Researcher: The target is a tetratricopeptide repeat protein from Flavobacteriaceae.

Target sequence: MDWYDNQDWDEDMKMAFEEKLKRSRGSFNKAQYLRIKGSNLINSEDNSKQKAGINLLERVTEEYSTELFHSYFAHEQLGDYYFQKKEYQKAIQHYQEVVNYYQNSRNGTSGIADIKFAEAIVNLNKRDRFLEAVRLLTDDFIKTGGSLDFKDDIFRYHFVLARLYEGISEISIAKEHAKRAYDVYQSKEVQFPKHPKLGMITVSEDEYNNLVRLVN

Starting minibinder: RIRIRVNVGGDDTPEEIMILKIAKKAYLTGLFDDELRSELNSVLEKFFPDFDPNEPVDFDFDFP

Folding the sequences together gives this model.
Amino acid sequence: MDWYDNQDWDEDMKMAFEEKLKRSRGSFNKAQYLRIKGSNLINSEDNSKQKAGINLLERVTEEYSTELFHSYFAHEQLGDYYFQKKEYQKAIQHYQEVVNYYQNSRNGTSGIADIKFAEAIVNLNKRDRFLEAVRLLTDDFIKTGGSLDFKDDIFRYHFVLARLYEGISEISIAKEHAKRAYDVYQSKEVQFPKHPKLGMITVSEDEYNNLVRLVN
Amino acid sequence: RIRIRVNVGGDDTPEEIMILKIAKKAYLTGLFDDELRSELNSVLEKFFPDFDPNEPVDFDFDFP
């Protein structure tokens, strides 16, 4: 059984994990074990395990910053956690590190942390950063190797841009993006028949109402 | 402990590249199941003849 790839965390398991981590060789391996264990814990349903997962992922970003793959994976995991908790200022701080990394590589990440960063900005209603977010998703997205292979990512890209453009009073451009997001959402065709949930677009009632408003 | 790093390009087929992208997306979104693991392993065995399907996969794929 892999000692780093599970959600077990009590005092005995913590001590065993730290002992095995101490004996492991090389910063790459140590960062990997911390990242995998931290990711398992942060994704658990137990709040105390989530806090332990945050601490382990922060060790990766703080103590193993030169291990780029593991460090930027950890930053995005922390960003995703805070995004889910609606702590958008903290999410933005972690996503900012990933967005900066995208100048060199998207390896180790979802490849769409710039979309997540922009969504956190518009959700927080941080209007002084809306133009920055627009430029990130337009001018910089393709220049830094961004791609949209999945329907849910295509949807989010356009929906976030529509909300951002409305916020900077570019109503015509906002409507164009809202229509593209709406068209992708209305396309009910499963993108990958063997993996039908992959790329499936999920929107809340409030998001849907906002989208329809922006289209019209 | 094997770290899977794949530099995808050249003679790779679009289908194999797409399986790598699908597996990564599924892993990151909690949709990675045994069927998809088997599909991924078949692709990885092609790229890495000494590939051990019991080793963890880090999705360290650098796409052009």
């Amino acid at each position: 059984m892999d000692w780093y790839d599970n959600q077990d965390w009590d005092e005995d398991m913590k001590m065993a994990f730290e002992e095995k981590l101490k004996r492991s060789r090389g910063s790459f391996n140590k960062a990997q074990y911390l990242r995998i264990k931290g990711s398992n814990l942060i994704n658990s349903e137990d709040n105390s395990k989530q806090k332990a997962g945050i601490n382990l992922l922060e060790r990766v970003t703080e103590e193993y910053s030169t291990e780029l793959f593991h460090s930027y994976f950890a930053h995005e995991q922390l960003g995703d956690y805070y995004f889910q908790k609606k702590e958008y200022q903290k999410a933005i701080q972690h996503y900012q590190e990933v967005v900066n990394y995208y100048q060199n590589s998207r390896n180790g990440t979802s490849g769409i942390a710039d979309i997540k960063f922009a969504e956190a900005i518009v959700n927080l209603n941080k209007r002084d950063r809306f133009l920055e977010a627009v430029r990130l998703l337009t001018d910089d997205f393709i220049k830094t190797g961004g791609s949209l292979d999945f329907k849910d990512d295509i949807f989010r890209y356009h929906f976030v841009l529509a909300r951002l453009y409305e916020g900077i009073s570019e109503i015509s451009i906002a409507k164009e993006h809202a229509k593209r997001a709406y068209d992708v959402y209305q396309s009910k065709e499963v993108q990958f028949p063997k993996h039908p949930k992959l790329g499936m677009i999920t929107v809340s009632e409030d998001e849907y109402n906002n989208l329809v408003r922006l289209v019209n | 402990r094997i770290r899977i790093r794949v530099n995808v390009g050249g003679d790779d087929t679009p289908e194999e590249i797409m399986i790598l992208k699908i597996a990564k997306k599924a892993y990151l979104t909690g949709l990675f199941d045994d069927e998809l693991r088997s599909e991924l392993n078949s692709v990885l065995e092609k790229f890495f003849p000494d590939f051990d399907p019991n080793e963890p996969v880090d999705f360290d794929f650098d796409f052009p």

Modeller: All structures and binding effects here are computed predictions, not measurements.

Researcher: What happens with histidine in place of Arg3 and lysine in place of Arg5 on the binder's first strand, plus methionine in place of Ile22 on its first helix?

Modeller: This variant is predicted to bind more tightly and becomes the parent sequence. Ile22 lay against the target's Phe192 and Leu198; the longer, flexible methionine also reaches Phe150 and His195. His3 keeps the target's Phe28 and adds Phe69, while Lys5 only grazes Asn107. Fuller packing probably helps, though no change is isolated.

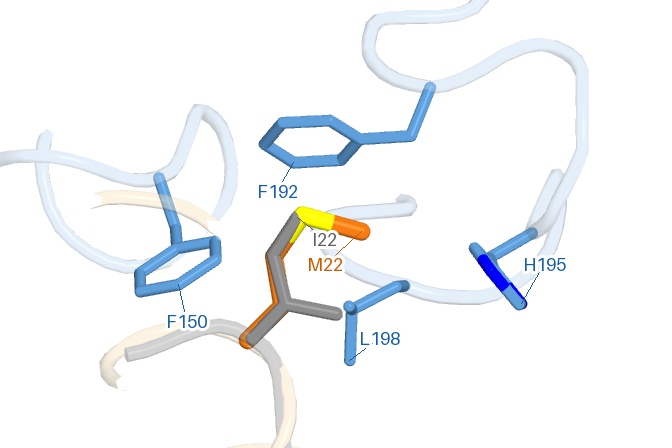
Methionine in place of Ile22, with the old side chain gray, the new one orange, and target Phe150, Phe192, His195 and Leu198 blue. These views use one predicted model apiece and draw its polar contacts as dashes; the text goes by what most predictions agree on, which may be fewer bonds.

Researcher: How about tryptophan in place of Arg1 at the N-terminus, valine in place of Met18 in the first helix, and leucine in place of Phe61 in the second strand?

Modeller: Predicted affinity decreases, so the parent sequence stays. Trp1 still meets the target's Tyr4 and Ile36 but cannot keep arginine's salt bridge to Asp5. The shorter Val18 hardly reaches the target's Phe192, and Met22 loses Phe150. Position 61 remains marginal.

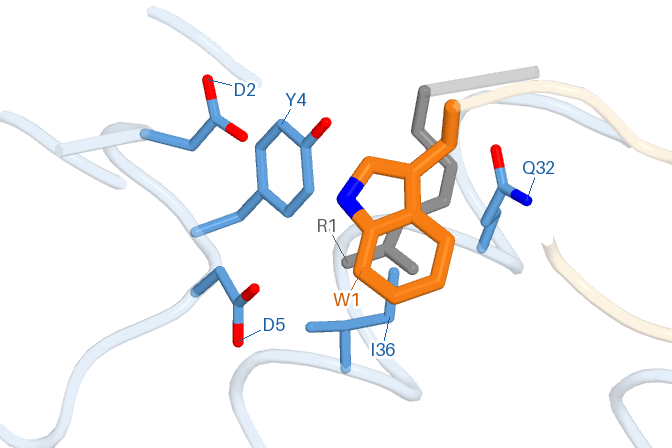
Tryptophan in place of Arg1, with target Tyr4, Asp5 and Ile36.

Researcher: And histidine in place of Glu35, in the second helix?

Modeller: That is expected to hurt and is dropped. Glutamate rests against the target's His195, whereas histidine only brushes it, and Arg1 loses its backbone hydrogen bond to the target's Tyr4. An acid may better suit this lysine-flanked loop.

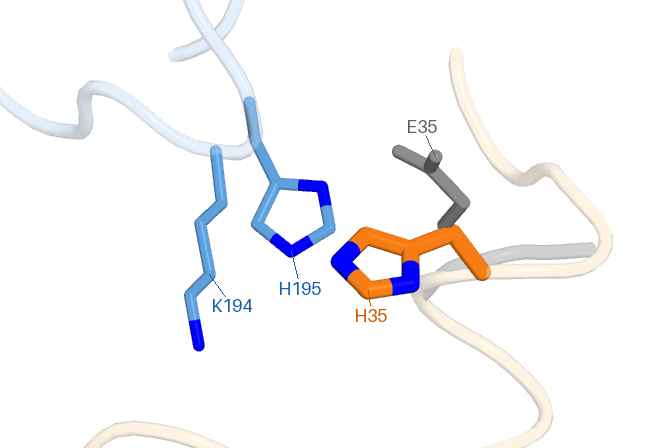
Histidine in place of Glu35, with target Lys194 and His195.

Researcher: What about glutamine in place of Arg1, arginine in place of Glu35 and, in the first helix, glutamate in place of Lys24 and tryptophan in place of Tyr27?

Modeller: The set is predicted to weaken binding and is discarded. Arg35 retains the target's His195, but the others disengage: position 1 from Tyr4, Asp5 and Ile36, position 24 from the Thr109 backbone, and position 27 from Phe73.

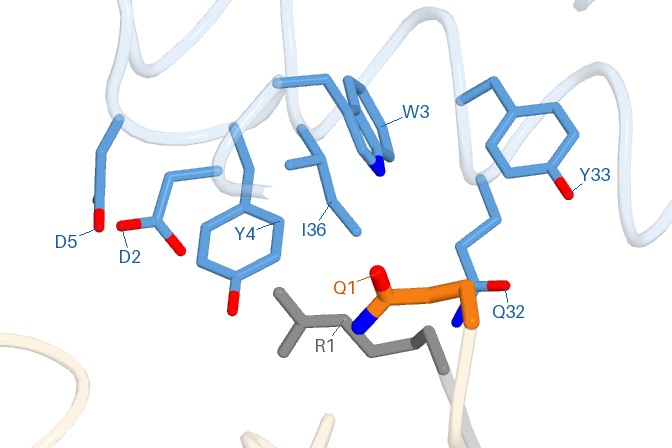
Glutamine in place of Arg1, with target Tyr4, Asp5 and Ile36.

Researcher: Suppose we have leucine in place of Arg1, asparagine in place of Lys24, histidine in place of Leu28 in the first helix, and glutamate in place of Asp60 in the second strand?

Modeller: Predicted affinity increases, making this the parent sequence. Leu1 gives up the salt bridge but still covers the target's Tyr4 and Ile36. Asn24 preserves the hydrogen bond to the target's Thr109 backbone. His28 keeps leucine's contacts with Phe73 and Ser110, adds Gly108, and also bonds to that backbone, which a leucine side chain cannot do. Glu60 now lies against the target's Asn107 as well as bonding to it. The credit belongs to the group.

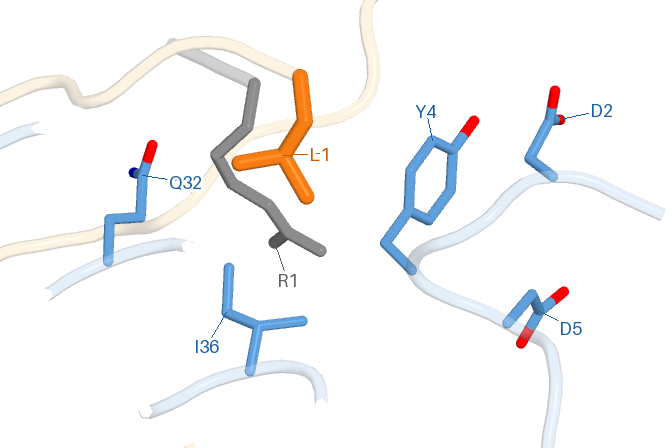
Leucine in place of Arg1, with target Tyr4, Asp5 and Ile36.

Researcher: What does glutamate in place of Asp58, on the second strand, do?

Modeller: Predicted binding is about the same, and Asp58 stays. Either acid hydrogen-bonds to the target's Gln32, pairs with Arg35 and touches Phe69, which may explain the tolerance, although Ile36 slips out of contact.

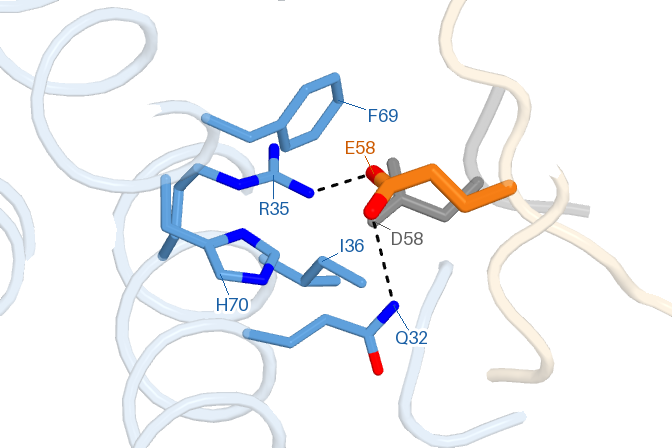
Glutamate in place of Asp58, with target Gln32, Arg35 and Phe69.

Researcher: And glutamine in place of Tyr27?

Modeller: Predicted affinity hardly moves, so the parent sequence stands. Glutamine leans on the target's Phe73 as tyrosine did, suggesting that the ring is dispensable.

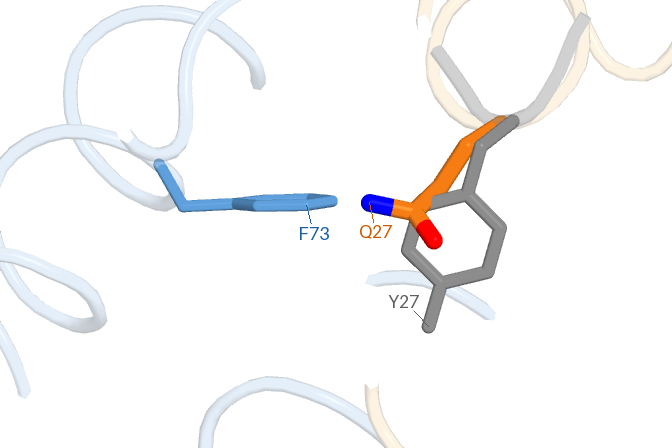
Glutamine in place of Tyr27, with target Phe73.

Researcher: Consider asparagine in place of Lys5, glutamate in place of Ala26 in the first helix, tyrosine in place of Leu36 in the second, and valine in place of Pro56 in a loop.

Modeller: This is predicted to bind far more weakly and is set aside. Glu26 presses a charge against the target's nonpolar Leu198, which alanine only skimmed. The bulkier Tyr36 still meets the target's His195, but Leu31 loses Lys197 and Leu198, and Glu35 loses His195, perhaps through crowding. Val56 abandons the target's Tyr4, and Asn5 makes no lasting contact.

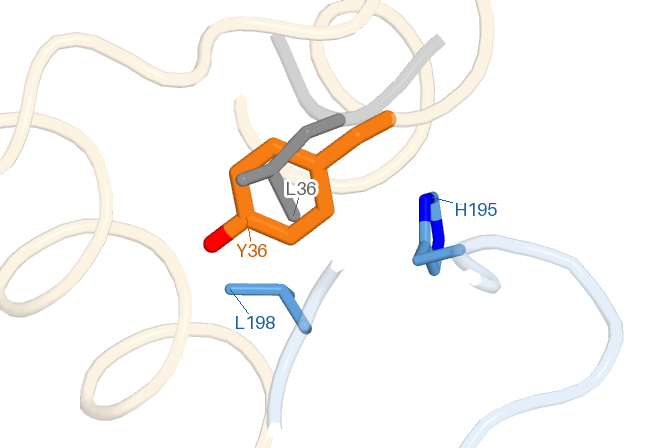
Tyrosine in place of Leu36, with target His195 and Leu198.

Researcher: How does leucine in place of Glu60 fare?

Modeller: It is inferior by the score, so Glu60 remains. Leucine keeps the target's Phe69 and gains Phe28, but cannot hydrogen-bond to Asn107. Binder residues 62 and 63 pick up bonds to Asn107, apparently without compensating, and His3 loses Phe69.

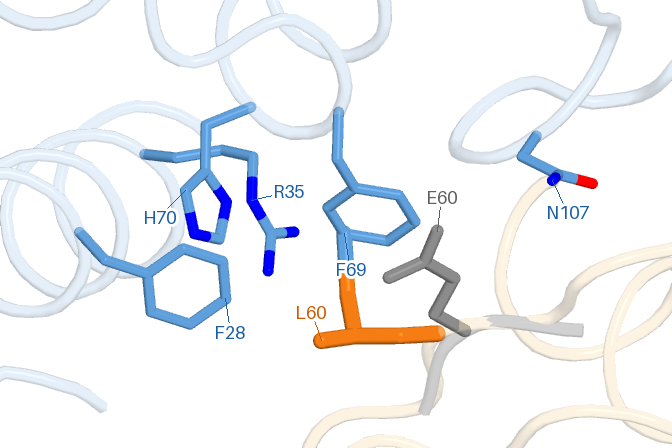
Leucine in place of Glu60, with target Phe28, Phe69 and Asn107.

Researcher: What of glutamate in place of Leu1, phenylalanine in place of Tyr27, and proline in place of Asp58?

Modeller: Predicted affinity decreases sharply, and none is kept. Pro58 forfeits the hydrogen bond to the target's Gln32 and the salt bridge to Arg35, and proline generally fits strands poorly. Glu1 brings a negative charge near the target's Asp2. Phe27 still meets the target's Phe73, so the other changes are likelier causes.

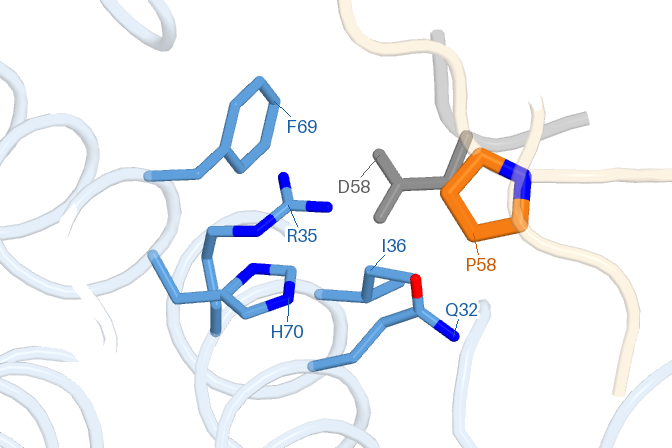
Proline in place of Asp58, with target Gln32, Arg35 and Ile36.

Researcher: Take arginine in place of His3, isoleucine in place of Pro56, and asparagine in place of both Asp58 and Asp62 on the second strand.

Modeller: These are expected to hurt badly, and the parent sequence stays. Asn58 hydrogen-bonds to the target's Gln32 and Arg35 but lacks the charge for a salt bridge. Arg3 loses the target's Phe69, Asn62 scarcely meets Asn107, and Glu60's bond there disappears. Ile56 retains the target's Tyr4. The missing charge plausibly contributes.

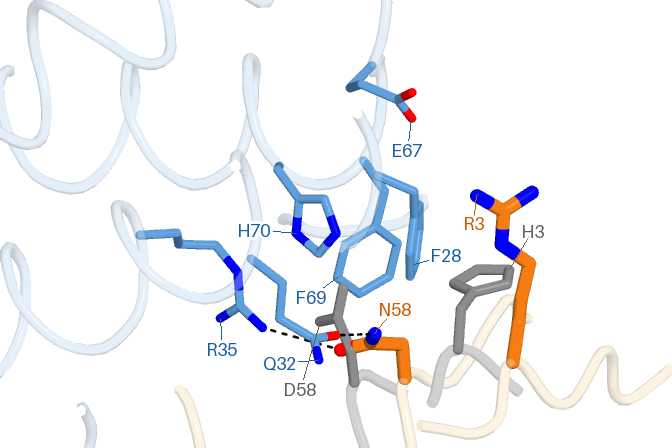
Asparagine in place of Asp58 and arginine in place of His3, with target Phe28, Gln32, Arg35 and Phe69, the old binder overlaid on the new pose.

Researcher: What about phenylalanine in place of Leu1?

Modeller: Predicted binding is essentially unchanged, so Leu1 stays. Both cover the target's Tyr4 and Ile36, and the ring finds no new partner.

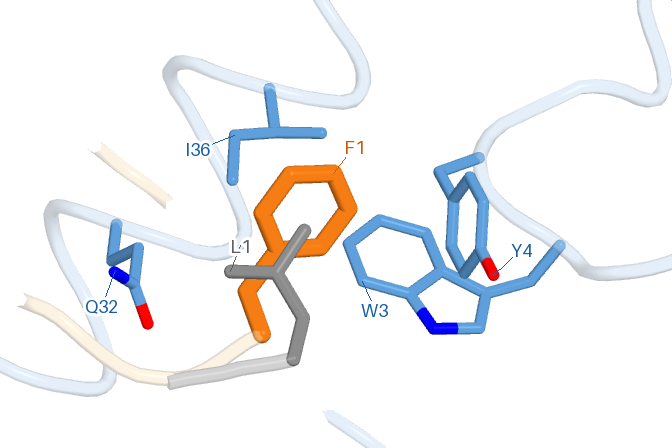
Phenylalanine in place of Leu1, with target Tyr4 and Ile36.

Researcher: And threonine in place of Asp62?

Modeller: It is level by the score and is not adopted. Threonine also rests on the target's Asn107. Glu60 lets go of that residue, while the backbone of binder residues 61 and 63 bonds to Gly108 and Asn107, possibly an even trade.

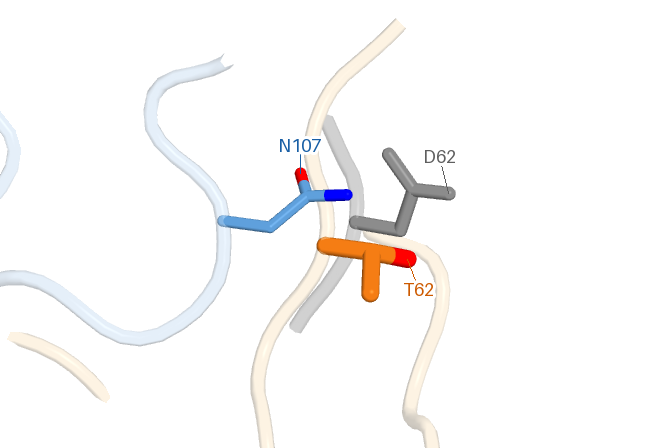
Threonine in place of Asp62, with target Asn107.

Researcher: How about methionine in place of Leu1, isoleucine in place of Glu60, and serine in place of Asp62?

Modeller: The combination is predicted to bind more weakly and is dropped. Met1 keeps leucine's contacts. Ile60 holds the target's Phe69 but loses Asn107, although Ser62 bonds there instead. As with Leu60, His3 loses Phe69, hinting that an aliphatic residue suits position 60 poorly.

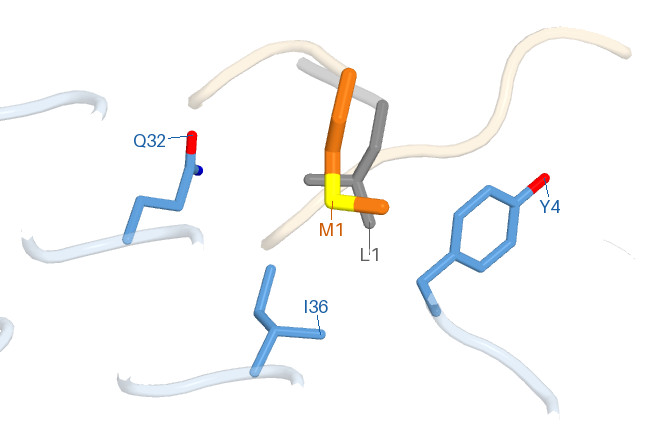
Methionine in place of Leu1, with target Tyr4 and Ile36.

Researcher: What does isoleucine in place of Tyr27 do?

Modeller: It is predicted to strengthen binding and joins the parent sequence. Yet isoleucine loses tyrosine's contact with the target's Phe73 and gains none, while Leu1 loses Ile36 and His28 loses Gly108. The contacts do not explain this result.

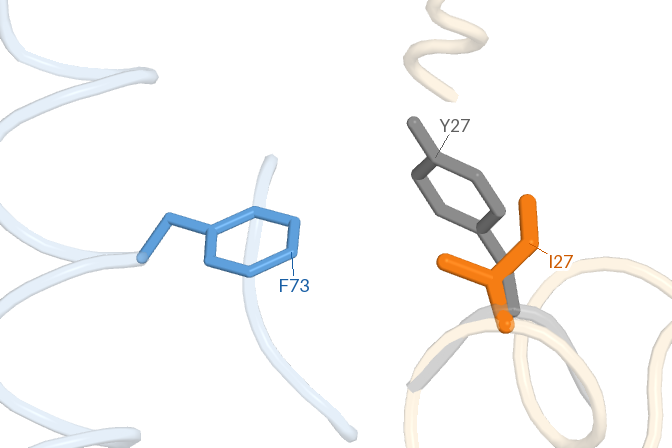
Isoleucine in place of Tyr27, with target Phe73.

Researcher: And arginine in place of Lys25 and phenylalanine in place of His28 in the first helix, leucine in place of Glu39 in the second, and tyrosine in place of Phe63 in the tail?

Modeller: Predicted affinity decreases greatly, so the parent sequence holds. Lys25 pairs with the target's Asp152 and Asp153; arginine keeps only Asp153, though it gains a bond to the Ser110 backbone. Phe28 cannot hydrogen-bond to the target's Thr109, nor Leu39 to His195. Tyr63 loses a faint contact with the target's Asn107. The lost polar pairings may together explain the drop.

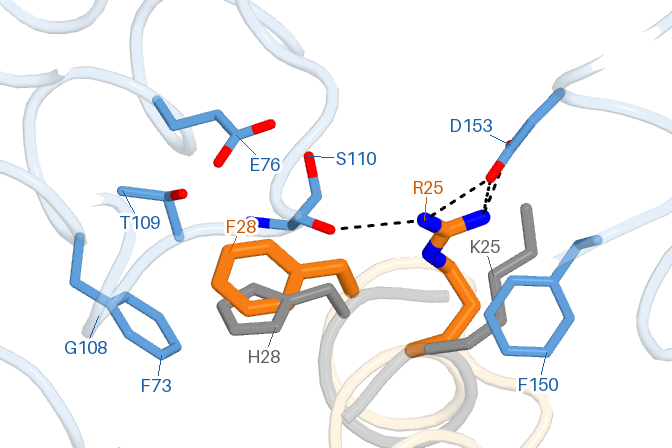
Phenylalanine in place of His28 and arginine in place of Lys25, with target Phe73, Thr109, Ser110 and Asp153.

Researcher: Which design comes out best overall?

Modeller: The one carrying Leu1, His3, Lys5, Met22, Asn24, Ile27, His28 and Glu60. It is predicted to bind far more tightly than the start, with a confidently modelled interface.

Its sequence: LIHIKVNVGGDDTPEEIMILKMANKAIHTGLFDDELRSELNSVLEKFFPDFDPNEPVDFEFDFP

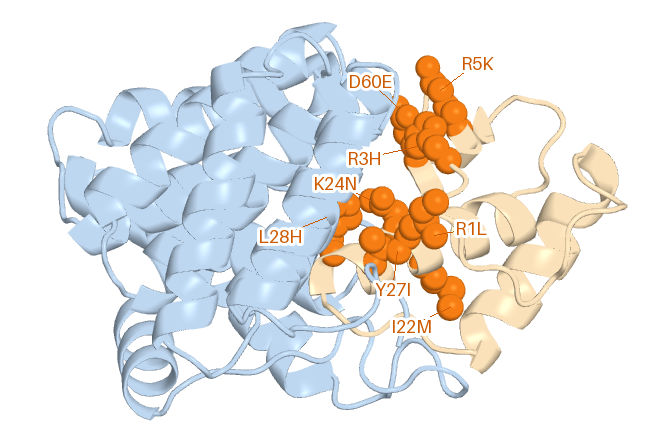
The final complex, with the target pale blue, the binder pale orange, and changed side chains as orange spheres.

Researcher: What does this target want from a binder?

Modeller: The predictions favor a first helix with lysines at 21 and 25 facing the target's Asp149, Asp152 and Asp153, methionines at 18 and 22 against the patch around its Phe192, and hydrogen-bond donors at 24 and 28 for its Thr109 backbone. Isoleucine is preferred at 27. Leu31, Glu35, Leu36 and Glu39 hold the target's His195 to Leu198 loop.

On the strand side, they favor leucine or phenylalanine at 1 for the target's Tyr4, histidine at 3 for its Phe28 and Phe69, either acid at 58 for its Arg35, and glutamate at 60 near its Asn107.

They disfavor histidine at 35 and leucine at 60. Less certainly, since these came in groups, they argue against removing the charge at 58, putting acids at 1 or 26, and trading the hydrogen bonds at 28 and 39 for nonpolar side chains.